# Nanobody replacements against a cupin domain

The target was a cupin type-2 domain-containing protein, a member of a family built around a small β-barrel. The binding site lay across several of its strands and the adjoining loops, and the binder was a 125-residue nanobody.

Target sequence: MAIPHVTPGQAIDIRPSADDPDGARTVALFKSRDLEVMRLVLTAGKALPPHKVAHEITIQCISGALAVTTDAGRHQLQAGQLLYLDREAVHDVLALEDAMALVTVVLP

Starting nanobody: DVQLVESGGGLVQPGGSLRLSCAASGRTISTDSVGWFRQAPGKAREFVVAISDDHLILDAVSLEGRFTISRDNAKNTVYLQINSLRPEDTAVYYCASLKSEASFTGLTPSEYKYWGQGTLVTVSS

Predicted complex (target, then binder):
Amino acid sequence: MAIPHVTPGQAIDIRPSADDPDGARTVALFKSRDLEVMRLVLTAGKALPPHKVAHEITIQCISGALAVTTDAGRHQLQAGQLLYLDREAVHDVLALEDAMALVTVVLP
Amino acid sequence: DVQLVESGGGLVQPGGSLRLSCAASGRTISTDSVGWFRQAPGKAREFVVAISDDHLILDAVSLEGRFTISRDNAKNTVYLQINSLRPEDTAVYYCASLKSEASFTGLTPSEYKYWGQGTLVTVSS
Repeated sequence: MAIPHVTPGQAIDIRPSADDPDGARTVALFKSRDLEVMRLVLTAGKALPPHKVAHEITIQCISGALAVTTDAGRHQLQAGQLLYLDREAVHDVLALEDAMALVTVVLP
Repeated sequence: DVQLVESGGGLVQPGGSLRLSCAASGRTISTDSVGWFRQAPGKAREFVVAISDDHLILDAVSLEGRFTISRDNAKNTVYLQINSLRPEDTAVYYCASLKSEASFTGLTPSEYKYWGQGTLVTVSS
């Protein structure tokens, strides 16, 4: 079943639930007219291939560590660090350890 | 049963164009994320392009914008337009779909539940 999207003004817990066997997987947290926010979960050594989108993106590492490679170089993100990518920015993602990130896409 | 059936592959000359179709039955894919992947002989299946349920498009960089995804919800079909074909584009092309409630990345084959059988594109040099 889909995760219910957040009602404006309502907080959600992005942490995996002990009662939800799918709680440690990548899911969309909400989609609005202007925003899509997702929880990205990758086990160590897993990667997203080089890609781009026509939108601005933020990637905020919540736990673990990720490497994000762009045309400007390789950027390591640890918990508490955030990376901003402009429209059409080419990037990949590699999990350096089991990792969780919050990814925001600005849709307009 | 859910089926995805690719068509439109064939032999083409370098510089040519093809439009591949992915027709779905047993499931409406209008709200799915749909991806195209390809596999050359002896190589791993690689990401080509995907479109999410909210129409966000993800493009593989190595393909230089030559591959365009679109969907026709009235026909329950997704298309891949391939332009400026090169010999290195020779591969079996697969479409795949991912439930609307599933992850958005759409970039890895393991995320997709439903797969077509593939259509062969051959570009002669």

Residues are numbered sequentially along each chain, not by an antibody scheme. Every structure and effect reported here came from a model's assessment of the interface, and none was measured.

In the starting complex, CDR2 residues L56 and L58 rested on target V53. Binder D59 met target K52 through packing, a backbone hydrogen bond and a salt bridge. Binder D53 paired with target K31, while its neighbour D54 lay near the like-charged target E36. Framework residue V61 sat against target P50, H51 and V90. In CDR3, F104 contacted target E36 and M38, T105 touched target L48, and L107 covered target L48, P49 and H51.

Each variant was made from, and compared with, the best design so far, called the reference. All replacements were in the binder.

## E101K

With E101K, computed binding went down. The CDR3 glutamate had only grazed target M1 and A2, and with lysine the model found no reliable placement for the nanobody. Reversing the charge may have been unfavourable, but such faint contacts did not explain the result. E101 stayed.

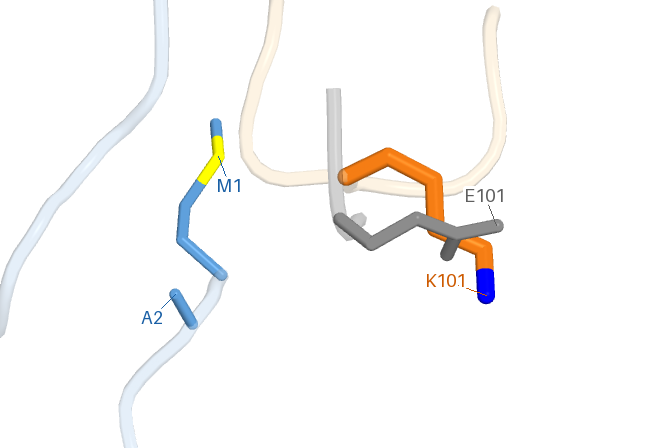
E101K beside target M1 and A2, with the old side chain in gray, the new one in orange and target residues in blue. These views use one predicted model apiece and draw its polar contacts as dashes; the text follows the consensus of the predictions, so the two can differ.

## D54Y/S100D

The pair D54Y/S100D underperformed in silico and was dropped. Binder D54 had been close to target E36, and S100 had just brushed target K31. Although tyrosine removed a like-charge pairing, the variant had no dependable pose. An aromatic ring might have been too bulky at 54, but the two effects could not be separated.

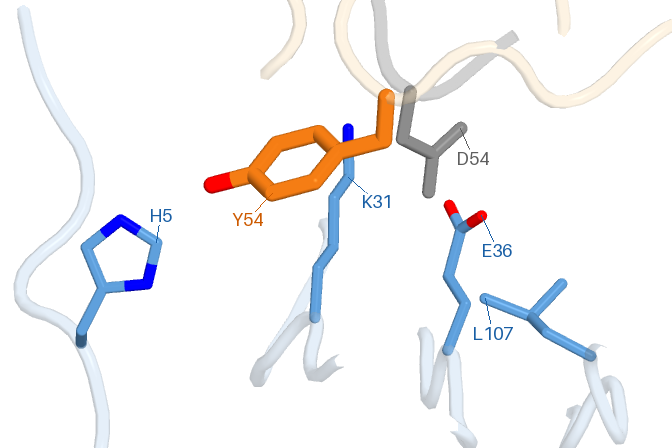
D54Y with target H5, K31, E36 and L107.

## D59E

D59E made the nanobody less likely to bind, by the model, and was not kept. The CDR2 aspartate had held target K52 through both its backbone and its side chain, whereas the glutamate variant could not be placed with confidence. Charge was conserved, so the extra methylene may have fitted this closely spaced pairing less well.

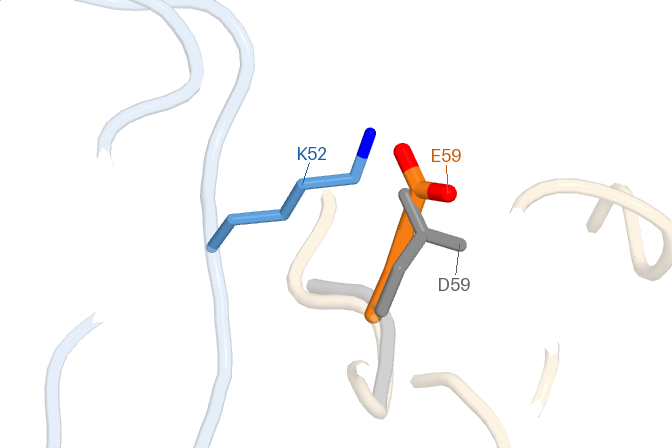
D59E next to target K52.

## S100D/E101H

Computed binding was about level after S100D/E101H, and the reference stood. The two CDR3 positions had barely reached the target; now D100 lay against target A2 and H101 against target I3. These contacts at the target's N-terminus brought no net gain. Because D100 was tolerated here, tyrosine became the likelier cause of the D54Y/S100D decline, though it was never tested alone.

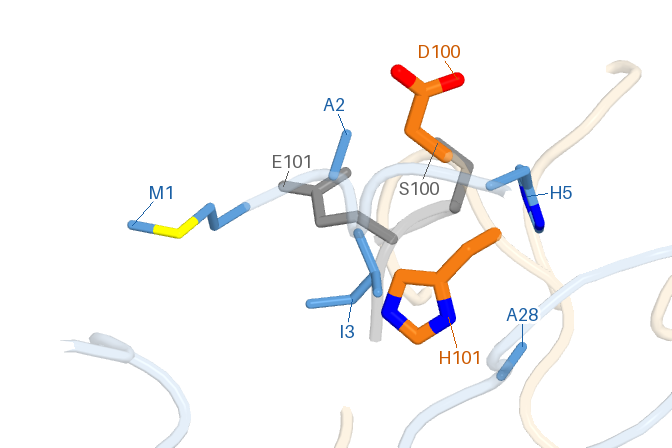
S100D/E101H with target M1, A2, I3, H5 and A28.

## L58I

L58I outperformed the reference in silico. Leucine at this CDR2 position had packed against target V53, and isoleucine kept that contact while also reaching target H51. Moving the branch closer to the backbone probably fitted the surface better, and β-branched residues also suit the extended conformation of a strand. L58I became the reference.

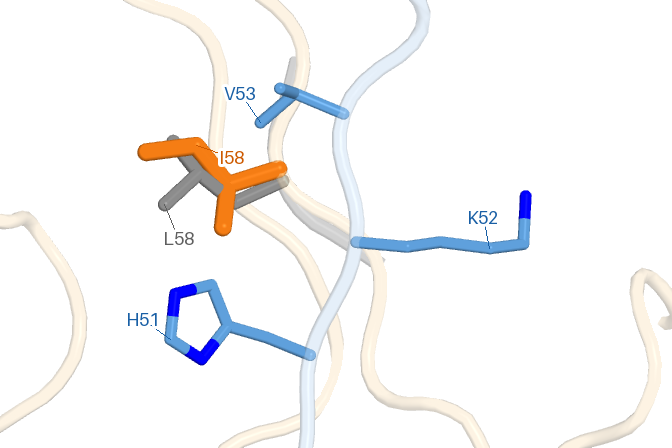
L58I against target H51, K52 and V53.

## L56I

The same replacement two positions earlier, L56I, sent computed binding down. Binder L56 had also rested on target V53, but with isoleucine no convincing complex emerged. The two side chains are equal in size and similarly hydrophobic, which suggested that this position depended on leucine's shape and reach. L56 was retained.

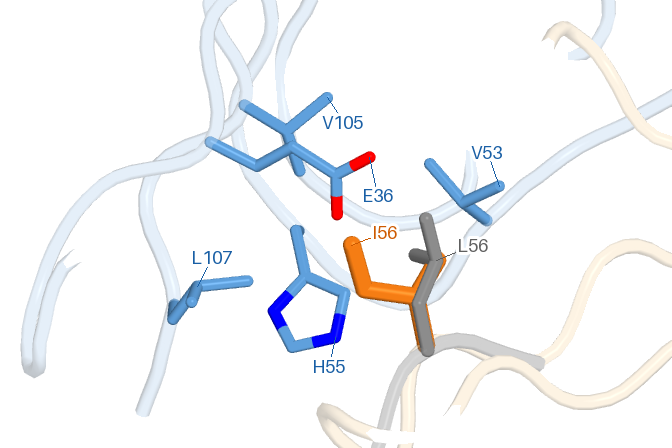
L56I among target E36, V53, H55, V105 and L107.

## L107H

After L107H, the nanobody was far less likely to bind, by the model. The CDR3 leucine had covered target L48, P49 and H51, and the histidine variant lacked a trustworthy pose. A flat, polar ring was probably a poor substitute for an aliphatic side chain on this largely nonpolar patch. The reference was unchanged.

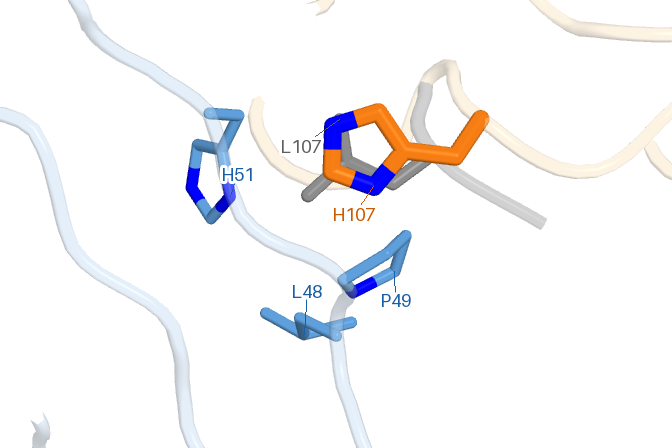
L107H facing target L48, P49 and H51.

## S103G

S103G made no appreciable difference in silico and was not adopted. The CDR3 serine had skimmed target T26, V27 and A28, and glycine made similarly faint contact with target I3 and A28. The side chain seemed to contribute little in this pose.

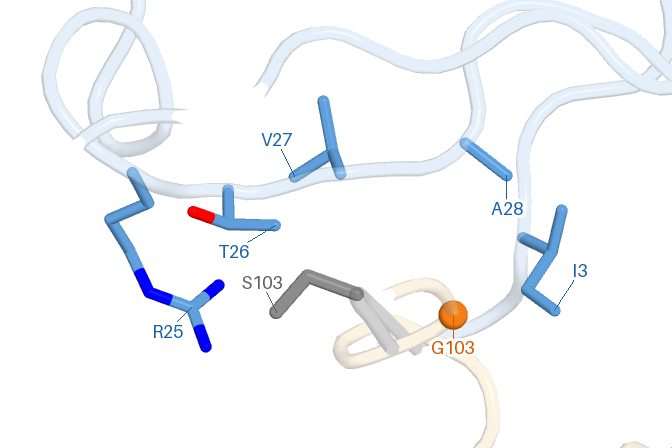
S103G near target I3, R25, T26, V27 and A28.

## D54Q

Computed binding went up with D54Q. In the reference, binder D54 had no consistent partner, while glutamine packed against target K31 and L107. Its CDR2 neighbours engaged further too: D53 packed against target K31, L56 reached target V105, and I57 formed a backbone hydrogen bond with target A54.

A neutral, flexible side chain may have let the loop settle near target E36, which could have repelled the aspartate. Removing the charge was not necessarily enough, given the earlier variant with tyrosine. D54Q was carried forward.

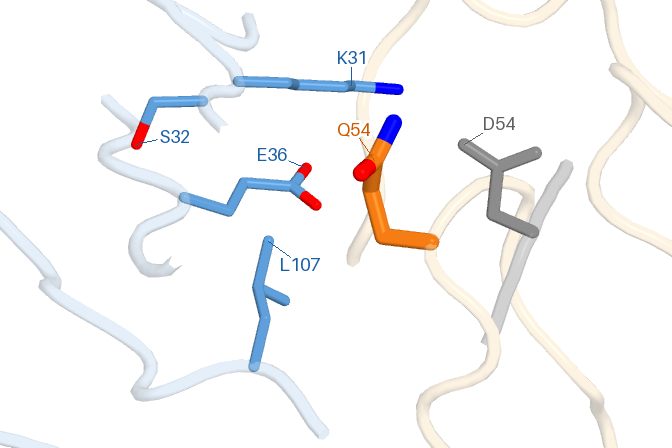
D54Q with target K31, S32, E36 and L107.

## I57T

I57T performed about as well as the reference in silico and was set aside. Threonine preserved the backbone hydrogen bond to target A54, as expected for an interaction that does not use the side chain. Nearby, binder D53 and Q54 stopped packing against target K31, and D53 was no longer close to the like-charged target E36. These shifts may have offset one another.

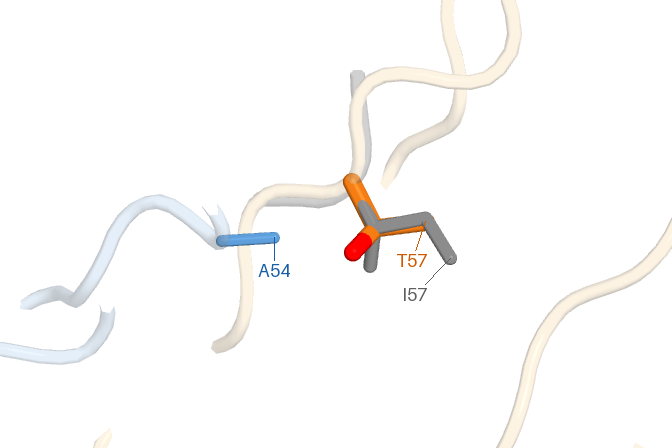
I57T beside target A54.

## L56G

With L56G, computed binding fell sharply. By now binder L56 lay against target V53, H55 and V105, and without its side chain the model could not settle on a pose. Glycine presumably left that surface uncovered and loosened CDR2. Together with L56I, this pointed to a need for both nonpolar bulk and a particular shape, and leucine stayed.

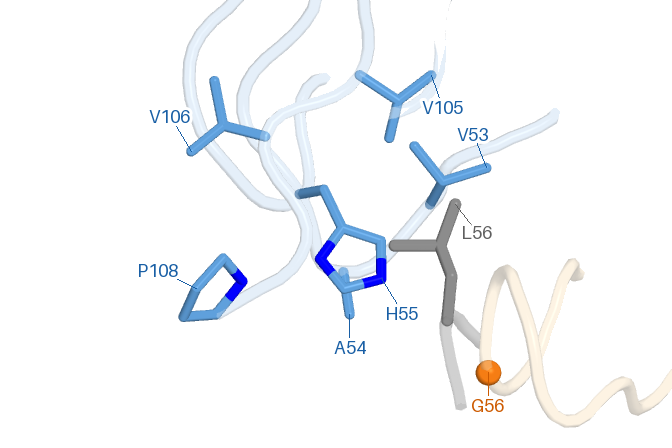
L56G with target V53, A54, H55, V105, V106 and P108.

## S103G on the Q54 reference

Repeating S103G left the nanobody about as likely to bind, by the model. Serine had packed against target T26 and V27 in this reference, whereas glycine only brushed those residues and A28. Binder T105 picked up a contact with target L48, which may have compensated. S103 remained in place.

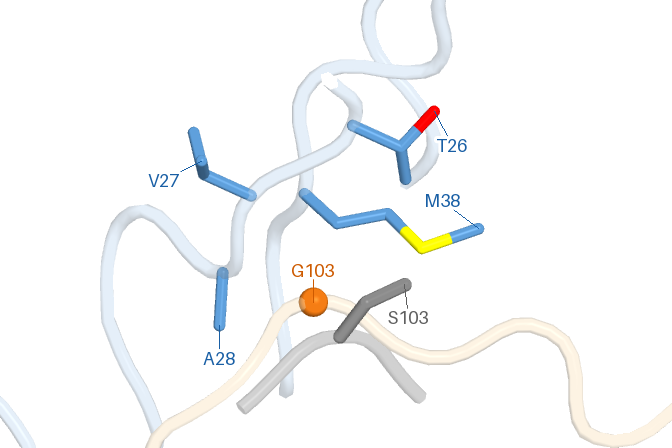
S103G near target T26, V27, A28 and M38.

## H55G/F104Y

H55G/F104Y raised computed binding and became the reference. At CDR2 position 55, histidine and glycine alike only grazed target P108. The larger change was in CDR3, where F104 had been making marginal contact with target E36 and M38. Tyrosine nestled among target M38, L40, L48, H51 and V53 and formed hydrogen bonds with target H51 and H91.

Around it, the backbone of binder E101 bonded to target K31, and A102 packed against target V27 and A28. Binder S103 left target T26, and D53 lost both its packing on target K31 and its proximity to E36. Tyrosine seemed well suited to a hydrophobic pocket containing histidines, but this variant alone could not divide the credit between the replacements.

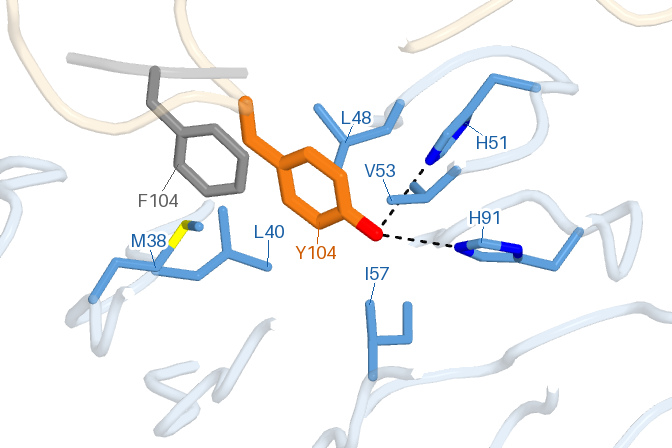
F104Y among target M38, L40, L48, H51, V53, I57 and H91, with the old binder laid onto the new pose.

## S100G/L107F

The S100G/L107F variant was less likely to bind, by the model, and was discarded. Glycine gave up the hydrogen bond from binder S100 to target K31. Phenylalanine kept leucine's contacts with target L48 and H51 and added P49, but binder Y104 lost target L40 and A102 lost target V27. Either the missing bond or a bulkier ring displacing CDR3 could have been responsible.

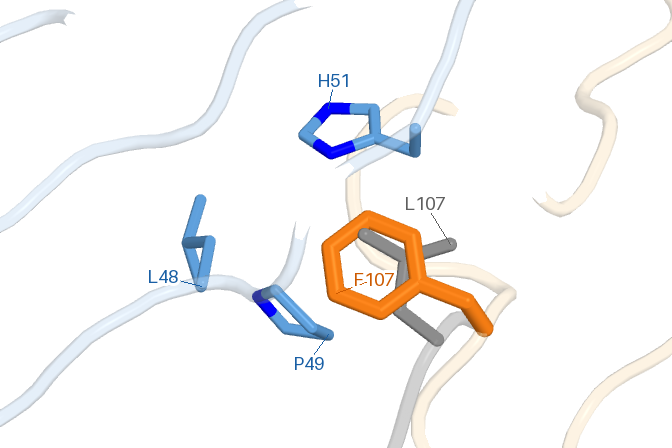
L107F against target L48, P49 and H51.

## L107S

L107S underperformed the reference in silico. Leucine had packed against target L48 and H51, but the small, polar serine scarcely reached target P49 and H51. Binder T105 gained contact with target L48, while Y104 again lost target L40 and A102 lost target A28. Across the replacements at 107, a medium-sized aliphatic side chain appeared to fit best, perhaps also steadying Y104. L107 was kept.

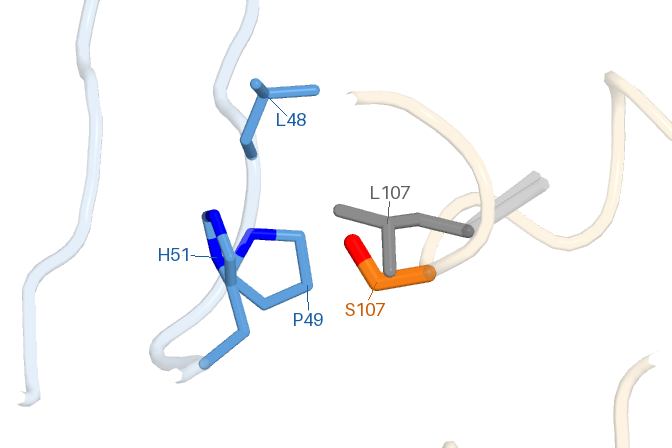
L107S facing target L48, P49 and H51.

## I57T on the G55/Y104 reference

On this background, I57T made the nanobody more likely to bind, by the model, and was adopted. The backbone hydrogen bond to target A54 persisted, and the only contact change was that binder A102 stopped packing against target A28. The contacts therefore did not explain the gain. Since the same replacement had been neutral earlier, its value seemed to depend on the surrounding sequence.

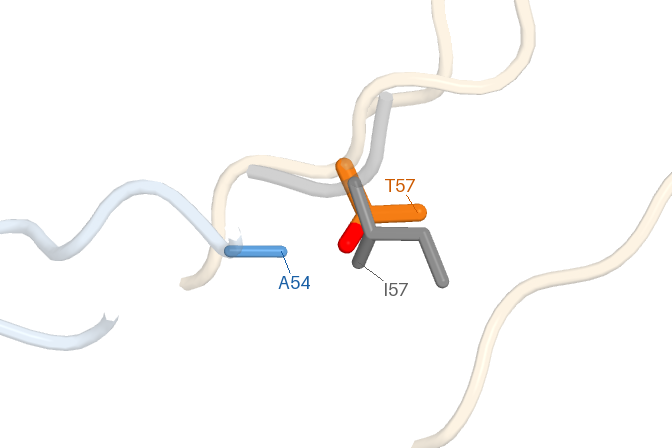
I57T alongside target A54.

## T108D

Computed binding went down with T108D. The CDR3 threonine had hydrogen-bonded to target K46, and aspartate turned that into a salt bridge. Binder Q54 also gained a hydrogen bond to the backbone of target S32. The new contacts did not account for the decline, although an ion pair with a flexible lysine may fail to repay the cost of shedding water. T108 stayed.

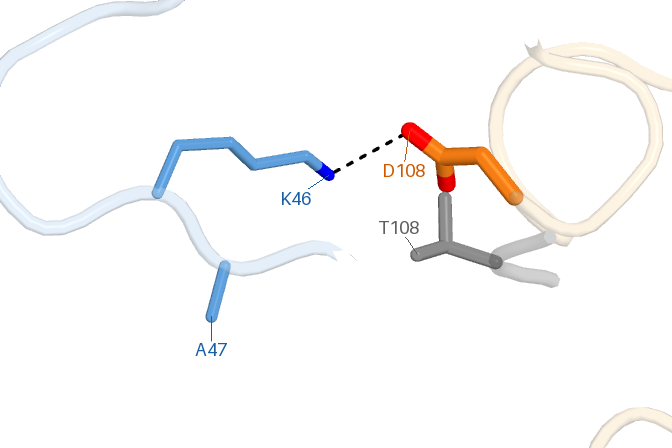
T108D with target K46 and A47.

## Y104F

The reversal Y104F underperformed by a wide margin in silico. Tyrosine had been surrounded by target M38, L40, L48, H51, V53, I57 and V103, with hydrogen bonds to target H51 and H91. Phenylalanine packed only against target E36 and M38. Binder A102 lost target V27 and M38, and S103 lost its backbone bond to target E36, though S100 gained one to target K31.

This variant isolated the hydroxyl, whose bonds to the histidines probably held the ring in the pocket and organised the loop around it. It also suggested that tyrosine had driven the H55G/F104Y gain. Y104 was retained.

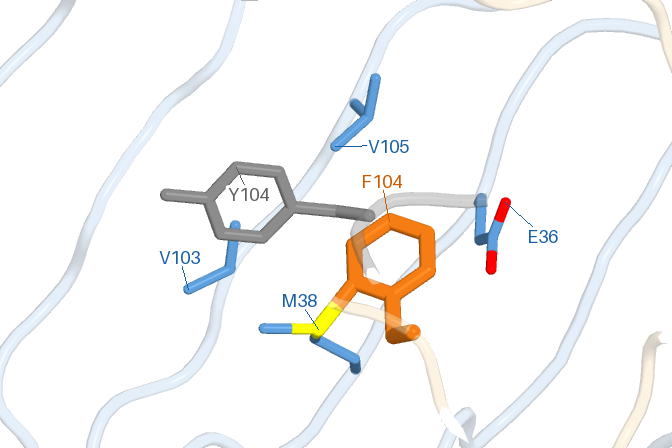
Y104F with target E36, M38, V103 and V105, with the old binder laid onto the new pose.

## D59E/T108W

D59E/T108W lowered computed binding and was not carried forward. This time glutamate preserved all of aspartate's interactions with target K52. Tryptophan gave up threonine's hydrogen bond to target K46, but packed against target L42, K46 and L48 and bonded to the backbone of A47. Binder Q54 also bonded to the backbone of target S32.

The added contacts offered no explanation for the decline. D59E had been unfavourable alone on an earlier background, so the effect of tryptophan itself remained uncertain.

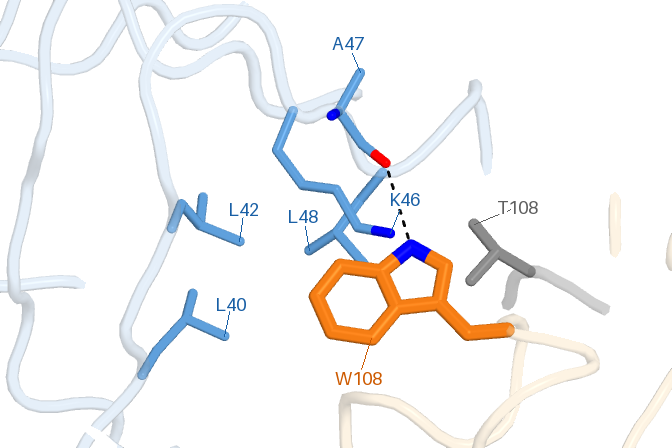
T108W among target L40, L42, K46, A47 and L48.

## The final design

The best design carried D54Q/H55G/I57T/L58I/F104Y. By the model, it was far more likely to bind than the starting nanobody, and its interface was predicted with confidence.

Final nanobody: DVQLVESGGGLVQPGGSLRLSCAASGRTISTDSVGWFRQAPGKAREFVVAISDQGLTIDAVSLEGRFTISRDNAKNTVYLQINSLRPEDTAVYYCASLKSEASYTGLTPSEYKYWGQGTLVTVSS

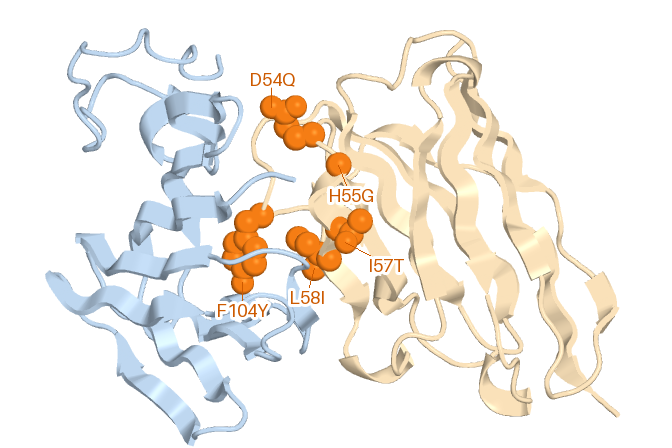
The whole final complex, with the target in pale blue, the binder in pale orange and the side chains that differ from the start as orange spheres.

## What the predictions favoured

The clearest preference was for tyrosine at binder position 104, with its ring in the nonpolar pocket around target M38, L40 and L48 and its hydroxyl reaching target H51 and H91. Leucine at binder 107 covered the adjacent surface at target P49 and H51. Threonine at 108, bonded to target K46, was preferred to aspartate.

The other main element was a run of backbone hydrogen bonds, from binder T57, D59 and V61 to target A54, K52 and P50. Along it, the predictions favoured leucine at 56 and isoleucine at 58 against target V53, and the short acid at 59 against target K52. Near target K31 and E36, they favoured neutral glutamine at binder 54, beside the salt bridge from binder D53 to K31. Threonine at 57 helped only in the later background, glycine at 55 was never tested alone, and position 103 tolerated glycine in the earlier designs.

The changes to avoid were chiefly removing the hydroxyl at 104, shrinking or reshaping L56, and putting a polar residue at 107. Lengthening D59 and placing lysine at 101 were also disfavoured. Extra contacts or a new salt bridge did not by themselves raise predicted binding, which appeared to depend more on how precisely each side chain fitted its part of the target.